Side-chain replacements in an antibody Fv directed at a mycobacterial EthD domain

The Fv covers the end of a helix and the long loop that follows it on an EthD domain-containing protein from Mycobacterium. This surface mixes nonpolar side chains, charged groups and exposed backbone.

Target sequence: MPHAIMLAFTQPTSPESEEAFNDWYSNKHIRDLVTIPGVIAATRYEIAHDVETLPGVGGPEQKYLAIYEIEGETDADLESFAETLRNALTDGTADISVHLDMTRLGASLCLPLTERLERAATTETSPA

Starting Fv: VH: QVQLQQSGPELEKPGASVKISCKASGYDFTKSSMNWVKQSHGKSLEWIGLIDILFDLISYNQKFRGKATLTVDKSSSTAYMDLLSLTSEDSAVYFCARRDLLEPHNFYWGSGTPVTVSS VL: DIELTQSPAIMSASPGEKVTMTCSASSSIDNLHWYQQKSGTSPKRWIYDISNLASGVPGRFSGSGSGNSYSLTISSVEAEDDATYYCQQLTAFRVTFGSGTKVEIK

The predicted pose of the binder on its target:
């Protein structure tokens, strides 16, 4: 089974703070987060709002997404991770920049439902 | 208008506890944090801790863990700080200070509550 | 936590002099603010986001710096500048104040 994940949807407090927000997030915050017990990996994404997925289908309003792979197989494991995370955010281990808009922060913890399904590599095969 | 009304001066004995209040008005109490700051004899400012009211999270300066306890009553827009096991080193002026979550550098300070611990 | 060390702790100046005080962070930071406090009063926001003057702050004040080294400068001090100046760094859940620089105007 794949790892559980945490999704963090974020944006800066203003256009003026965006450069500082991204610098902090990319160069410090994700590195701090991977030191937290239970975090396996982290990747940041910019949400491509100018690209429509399907007509009339809305997405998150935030500009950025961070995906964290985390340890955990049950809701109780996720609750334990959430407590560990809250402690790290408030004790100085993984401080949050003042440039992050806390009023529009979205976060979710997710358990995997399937194995990772991959497209088979295309290879030349002999007719059977 | 943002207003922070702190409780009045306290005179206490060593070993006692005191509870200081900070009643807020003129802004959305739930979209802020309430900070507490100690200042001895008009010297340096020491941050004690905060309550982030939006996320209901409490953060303490390690120096003040076990000394200070922070709480809020959202229905009355009032923040509280309990100081436990008072000593003469706790004699100071204690400020509450509201921080807006969108303008985090914009602290609004209360007038301060003097606490005197006599020996 | 980030530590902020201010230097000097105390300075004297005569009206018209240029003064500069420093604030050093124990590691690189992305925000720094300055407060002015006069005896018996609450601190006042003075300079925010390194170099922006708060409303009502005289133009003789300026702030600069980056990384872990920051400065507040008064180009030509006046008697009303007699106060203690504190630097401050913030995160969403933590606050650090510097030790303070007391400016005495002769």
């Amino acid at each position: 089974m794949p790892h559980a994940i945490m999704l963090a949807f974020t944006q800066p407090t203003s256009p003026e703070s965006e450069e500082a927000f991204n610098d902090w997030y990319s160069n410090k915050h994700i590195r701090d987060l991977v030191t937290i017990p239970g975090v396996i990996a982290a990747t940041r994404y910019e949400i491509a709002h100018d690209v429509e997925t399907l007509p009339g289908v809305g997405g998150p309003e935030q500009k950025y997404l961070a995906i964290y792979e985390i340890e955990g197989e049950t809701d109780a494991d996720l609750e334990s991770f959430a407590e560990t995370l809250r402690n790290a955010l408030t004790d100085g281990t993984a401080d949050i920049s003042v440039h992050l808009d806390m009023t529009r922060l979205g976060a979710s913890l997710c358990l995997p439902l399937t194995e990772r399904l991959e497209r088979a590599a295309t290879t030349e095969t002999s007719p059977a | 208008q943002v207003q922070l009304q702190q409780s009045g001066p306290e005179l206490e004995k060593p070993g006692a506890s005191v509870k200081i209040s900070c009643k807020a008005s003129g802004y959305d109490f739930t979209k802020s944090s309430m900070n507490w700051v100690k200042q001895s004899h008009g010297k340096s400012l020491e941050w004690i801790g905060l309550i982030d009211i939006l996320f209901d999270l409490i953060s303490y300066n390690q120096k003040f863990r076990g000394k200070a306890t922070l709480t809020v009553d959202k229905s009355s827009s009032t923040a509280y700080m309990d100081l436990l096991s008072l000593t003469s080193e706790d004699s100071a002026v204690y400020f509450c200070a509201r921080r807006d979550l969108l303008e985090p550098h914009n602290f609004y300070w209360g007038s301060g509550t003097p606490v005197t611990v006599s020996s | 936590d980030i530590e902020l060390t201010q230097s000097p702790a105390i300075m004297s100046a005569s009206p018209g002099e240029k003064v500069t005080m420093t604030c050093s962070a124990s590691s690189s930071i992305d925000n720094l603010h300055w407060y002015q406090q006069k005896s018996g009063t609450s601190p006042k926001r003075w300079i925010y986001d390194i170099s922006n003057l708060a409303s009502g702050v005289p133009g003789r004040f300026s702030g600069s710096g980056s990384g872990n080294s920051y400065s507040l400068t008064i180009s030509s001090v006046e008697a009303e500048d007699d106060a203690t100046y504190y630097c401050q760094q913030l995160t969403a859940f933590r606050v650090t104040f510097g030790s303070g620089t007391k400016v005495e105007i002769k």

All structures are computed, and each reported effect rests on a modelled assessment of the interface rather than a measurement. Numbering runs sequentially along each chain. Binder residues are marked VH or VL, and unmarked residues belong to the target. Each variant is compared with the baseline, the best design up to that point.

(1) Replacing P with K at VH position 104, together with F to N at VL position 93, is predicted to destabilize the complex severely. In the baseline, VH P104 rests on V98 and VL F93 lies against L89, T90 and M102. The variant cannot be placed reliably on the target. Both replacements put polar groups at largely nonpolar contacts, a likely cause, although their effects cannot be separated.

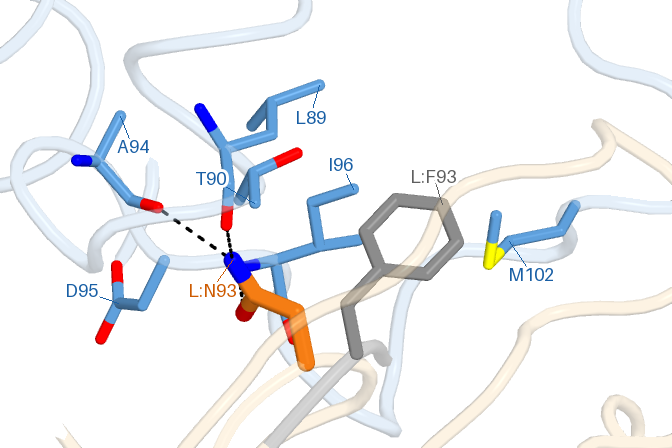
F to N at VL position 93 near L89, T90, I96 and M102, with the old side chain gray, the new one orange and target residues blue. Throughout, dashed lines are the polar contacts of just the one model drawn; only those that persist from model to model count as bonds in the text.

(2) With S to R at VH position 59, predicted binding is reduced. The serine hydrogen-bonds to the T90 backbone, whereas the arginine touches T90 and forms a salt bridge with D95. VL R94 also pairs with D95 and gives up its own bond to T90. The new charge pairs apparently do not repay the lost backbone bonds.

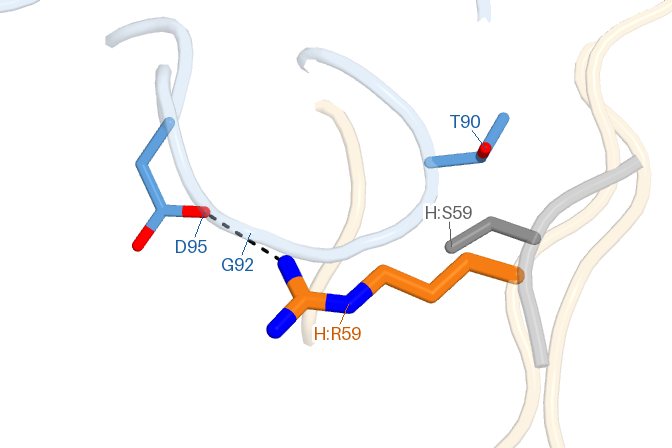
S to R at VH position 59, with T90, G92 and D95.

(3) The replacement H to Y at VH position 105 ranks better and enters the baseline. Neither side chain contacts the target consistently, and the only gain is between neighboring VH P104 and T13. An effect on the shape of CDR-H3 is possible, but the contacts do not establish a cause.

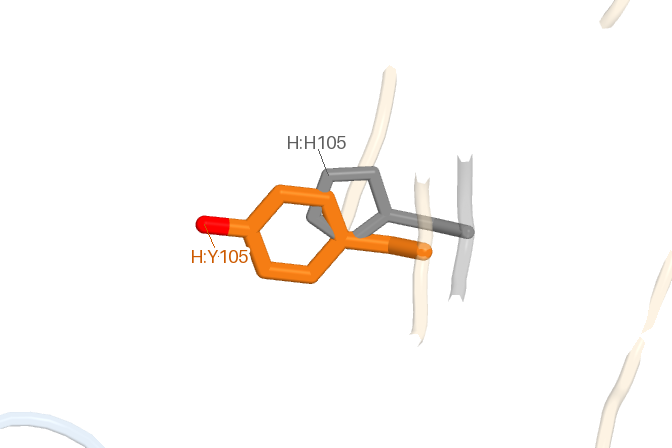
H to Y at VH position 105, with no target residue close enough to draw.

(4) L to F at VH position 57 is predicted to destabilize the complex. Both side chains lie against R86 and T90 on the helix. VL R94 gains contact with G92, but VH P104 leaves T13 and VL A92 leaves M102, suggesting that the larger ring shifts the fit.

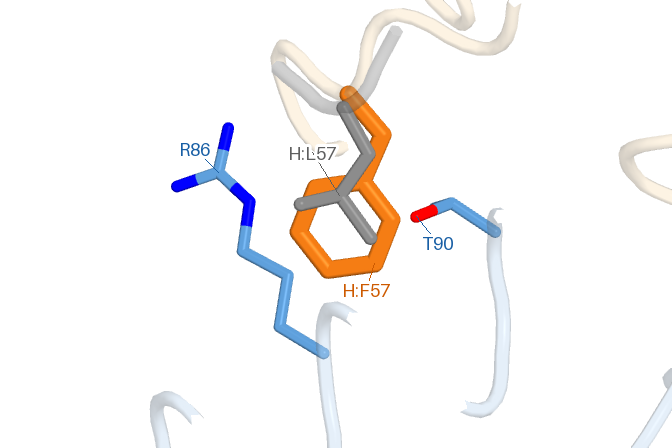
L to F at VH position 57, with R86 and T90.

(5) After R to K at VL position 94, predicted binding is essentially unchanged, and the baseline stays. Lysine keeps the hydrogen bond to the T90 backbone, so either long, positive donor seems adequate. The loss of contacts from VH L57 to T90 and VH P104 to T13 has no evident cost.

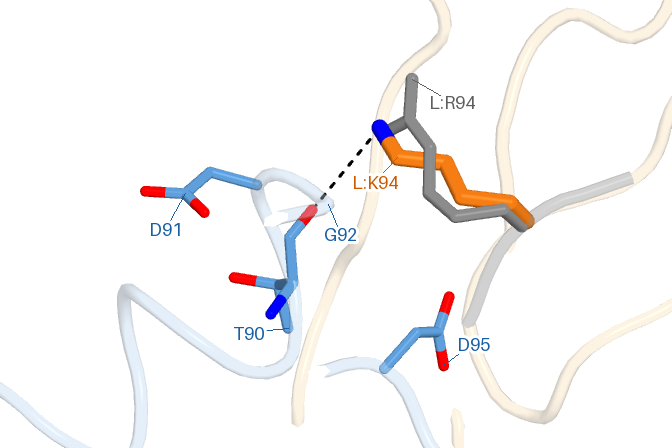
R to K at VL position 94, with T90, D91, G92 and D95.

(6) A variant combining D to W at position 52 and F to G at position 55 in VH with L to Y at position 90 and A to L at position 92 in VL ranks far worse. The new VL side chains contact V98, I96 and M102. However, VH W52 makes no lasting contact, and glycine removes the VH F55 ring from M102 and L105. That lost nonpolar cover is a plausible cause, though it is not tested alone.

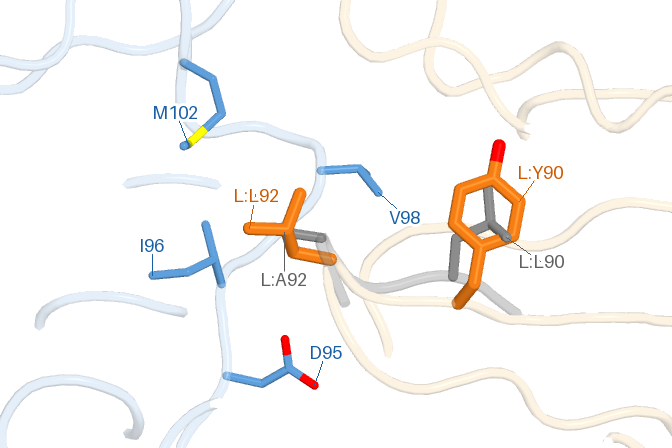
A to L at VL position 92 and L to Y at VL position 90, with D95, I96, V98 and M102.

(7) A to Q at VL position 92 leaves predicted binding about the same and is not retained. The backbone-to-backbone hydrogen bond with I96 persists, and glutamine adds bonds to the S97 and L100 backbone, while VH F55 loses L105. The added bonds may only offset the cost of taking an amide out of water.

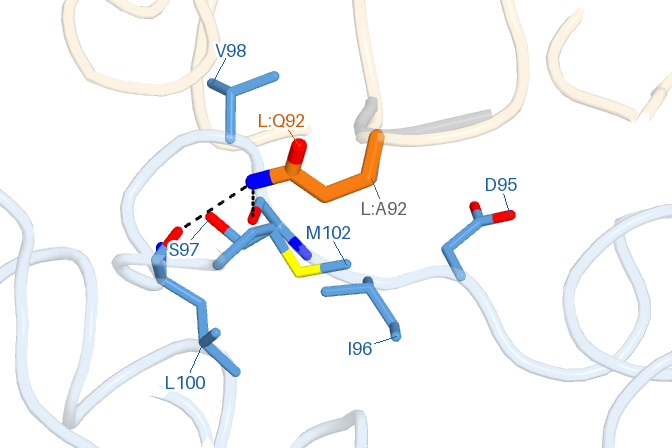
A to Q at VL position 92, with I96, S97, V98, L100 and M102.

(8) Together, L to Y at position 102 and P to M at position 104 in VH, with D to N at position 30 and A to W at position 92 in VL, leave the ranking level and the baseline in place. VH Y102 and VH M104 preserve contact with T103 and V98, respectively. VL N30 reaches H99, and VL W92 keeps the I96 bond while adding one to the L100 backbone. These gains may balance the contacts that VH loses with T13, M102 and L105.

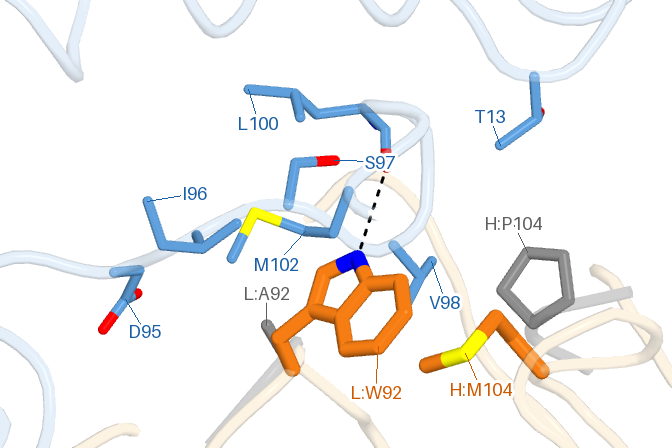
A to W at VL position 92 and P to M at VH position 104, with T13, I96, V98, L100 and M102.

(9) Predicted binding is reduced by R to S at VH position 99. The arginine only grazes V98 and M102, and serine reaches neither. VH L54 also loses M102 and VH P104 loses T13, so the long side chain may support the surrounding loops.

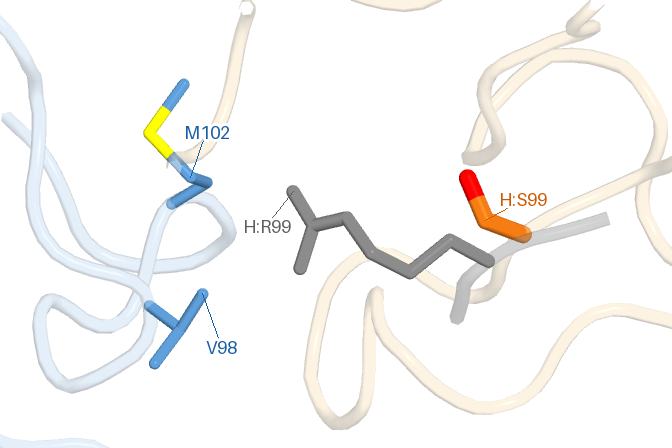
R to S at VH position 99, with V98 and M102.

(10) L to T at VH position 101, combined in VL with N to S at position 31, D to E at position 49 and R to K at position 94, greatly reduces predicted binding. VH T101 loses the leucine's marginal contacts with T13, M102 and T103, VL S31 loses V98, and VH L102 leaves T103. VL E49 remains peripheral to H99. Since VL K94 keeps its T90 bond and is tolerated alone, the shortened side chains are the likelier cause.

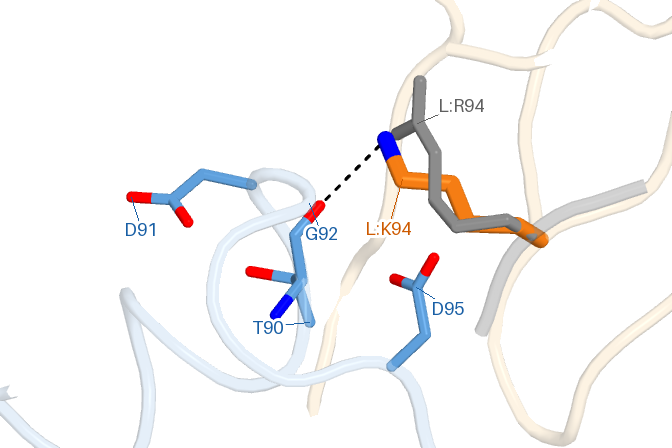
R to K at VL position 94, with T90, D91, G92 and D95.

(11) With L to Y at position 54, S to N at position 59 and P to L at position 104 in VH, plus N to S at VL position 31, the design ranks worse. VH N59 preserves the T90 bond, and VH L104 holds V98 while exchanging T13 for M102. VH Y54 loses the leucine's contact with M102, and VL S31 only skims V98 and H99. Looser nonpolar packing may be responsible, but no replacement is isolated.

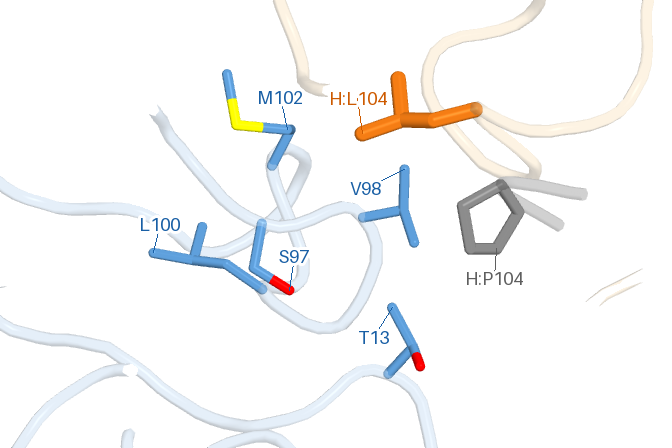
P to L at VH position 104, with T13, V98 and M102.

(12) D to L at VH position 52 and N to E at VL position 31 are together predicted to stabilize the complex, and both join the baseline. VL E31 trades contact with V98 for a hydrogen bond to H99, whose ring suits a carboxylate partner. VH L52 stays at the edge of M102 but removes a charge beside that nonpolar residue. CDR-H3 gains contacts with V98, H99 and T103. Either replacement could supply the benefit.

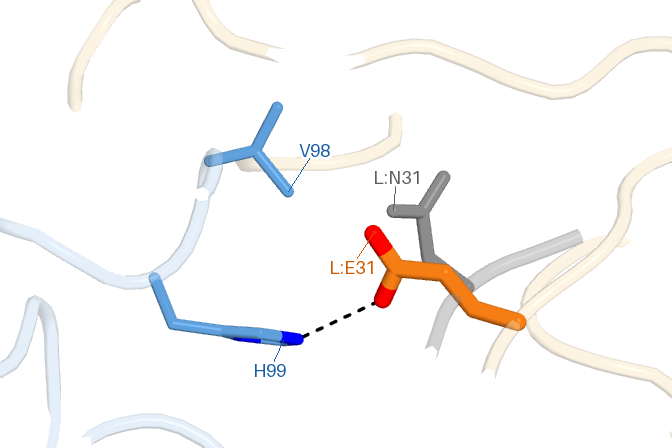
N to E at VL position 31, with V98 and H99.

(13) Pairing Y to F at VH position 105 with F to Y at VL position 93 reduces predicted binding. In the current baseline, VH Y105 hydrogen-bonds to H99, and phenylalanine stays against H99 without that bond. VL Y93 keeps the nonpolar contacts but loses its backbone hydrogen bond to D95. Removing one hydroxyl or adding the other could explain the decline.

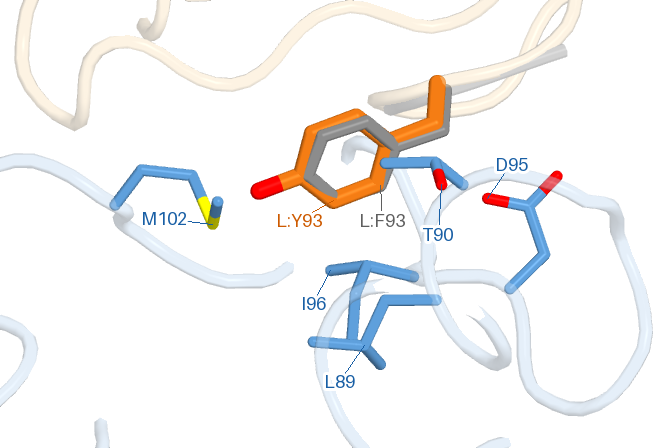
F to Y at VL position 93, with L89, T90, D95, I96 and M102.

(14) For A to I at VL position 92, predicted binding is unchanged, or nearly so, and the baseline is kept. Isoleucine retains the I96 backbone bond and extends to V98 and M102. VL F93 meanwhile loses M102, so packing may simply be redistributed.

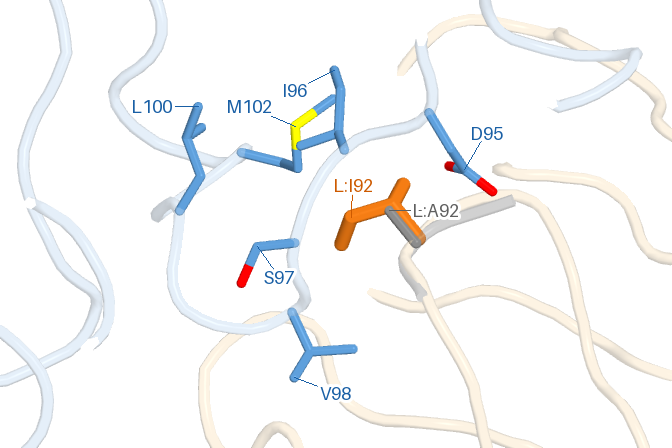
A to I at VL position 92, with I96, V98 and M102.

(15) L to E at VH position 54, with L to Q at position 90, F to L at position 93 and R to D at position 94 in VL, is predicted to destabilize the complex strongly. VL Q90 still meets V98, but VH E54 leaves T103, and VL L93 holds only L89 and I96. Both VL position 94 and VH S59 lose their bonds to T90. The aspartate cannot donate that bond and is probably repelled by D91 and D95, although the other replacements may contribute.

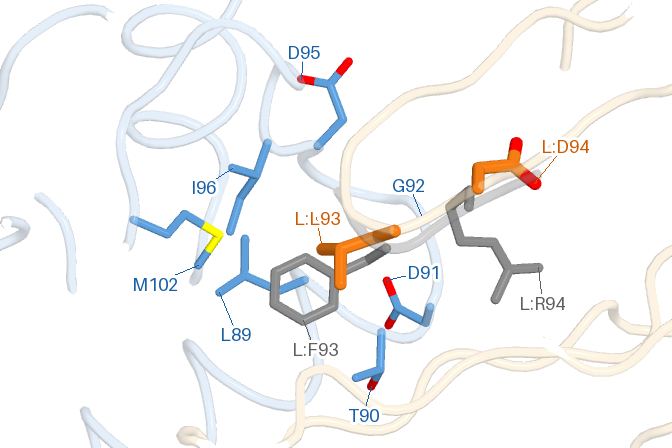
F to L at VL position 93 and R to D at VL position 94, with L89, T90, D91, D95 and I96.

(16) The VH pair L to I at position 54 and L to N at position 57 ranks worse. Isoleucine maintains contact with T103, whereas asparagine scarcely reaches R86. Weaker packing on the helix is the more visible explanation, but a cost from the isoleucine is not excluded.

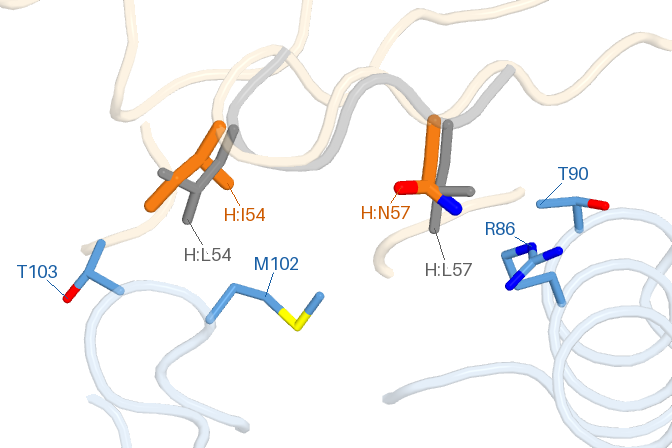
L to I at VH position 54 and L to N at VH position 57, with R86, T90, M102 and T103.

(17) With S to T at position 33 and N to D at position 106 in VH, and L to K at position 90 and A to I at position 92 in VL, predicted binding is improved, and all four are kept. Neither VH position contacts the target steadily, and VL K90 draws back from V98. VL I92 spans I96, S97, V98 and M102, while VH L101 gains M102 and VL F93 loses it. Because VL I92 is neutral alone, the gain presumably involves the other replacements, in a way the contacts leave unclear.

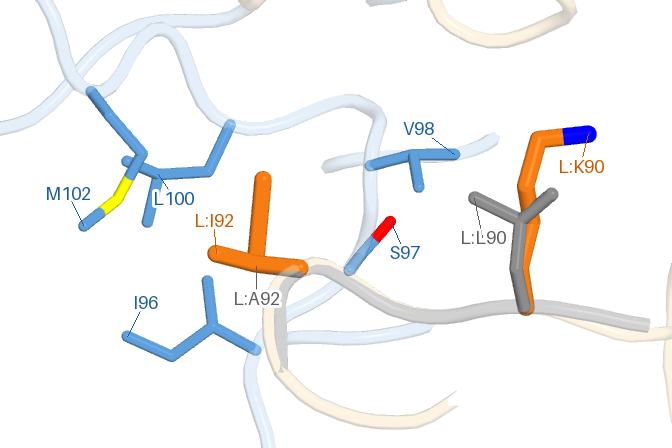
A to I at VL position 92 and L to K at VL position 90, with I96, S97, V98 and M102.

Variant 17 is the best design overall and ranks far better than the start, with a confidently modelled interface. It carries T33, L52, Y105 and D106 in VH and E31, K90 and I92 in VL.

Final Fv: VH: QVQLQQSGPELEKPGASVKISCKASGYDFTKSTMNWVKQSHGKSLEWIGLILILFDLISYNQKFRGKATLTVDKSSSTAYMDLLSLTSEDSAVYFCARRDLLEPYDFYWGSGTPVTVSS VL: DIELTQSPAIMSASPGEKVTMTCSASSSIDELHWYQQKSGTSPKRWIYDISNLASGVPGRFSGSGSGNSYSLTISSVEAEDDATYYCQQKTIFRVTFGSGTKVEIK

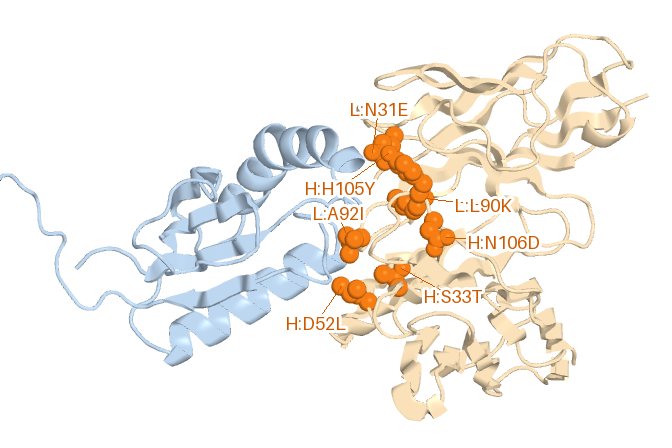
The final complex, with the target pale blue, the binder pale orange and side chains that differ from the start as orange spheres.

The predictions favor a binder that combines backbone hydrogen bonds with nonpolar packing. The T90 backbone takes donors from VH S59 and VL position 94, where arginine or lysine serves. VL position 92 bonds to I96 through its own backbone and tolerates varied side chains. Nonpolar cover comes from VL F93 over L89 and I96, VH F55 on M102, VH P104 on V98, and VH leucines 54, 101 and 102 around T103. Against R86, leucine is preferred at VH position 57. H99 appears to suit hydrogen-bonding partners such as VL E31 and VH Y105, and VH R99 is worth keeping despite its modest contact.

The predictions disfavor giving up the T90 bonds for salt bridges. On evidence from combined replacements, they also argue against an acid near D91 and D95, and against small or polar side chains at the main nonpolar contacts. Extra contacts alone do not ensure better predicted binding.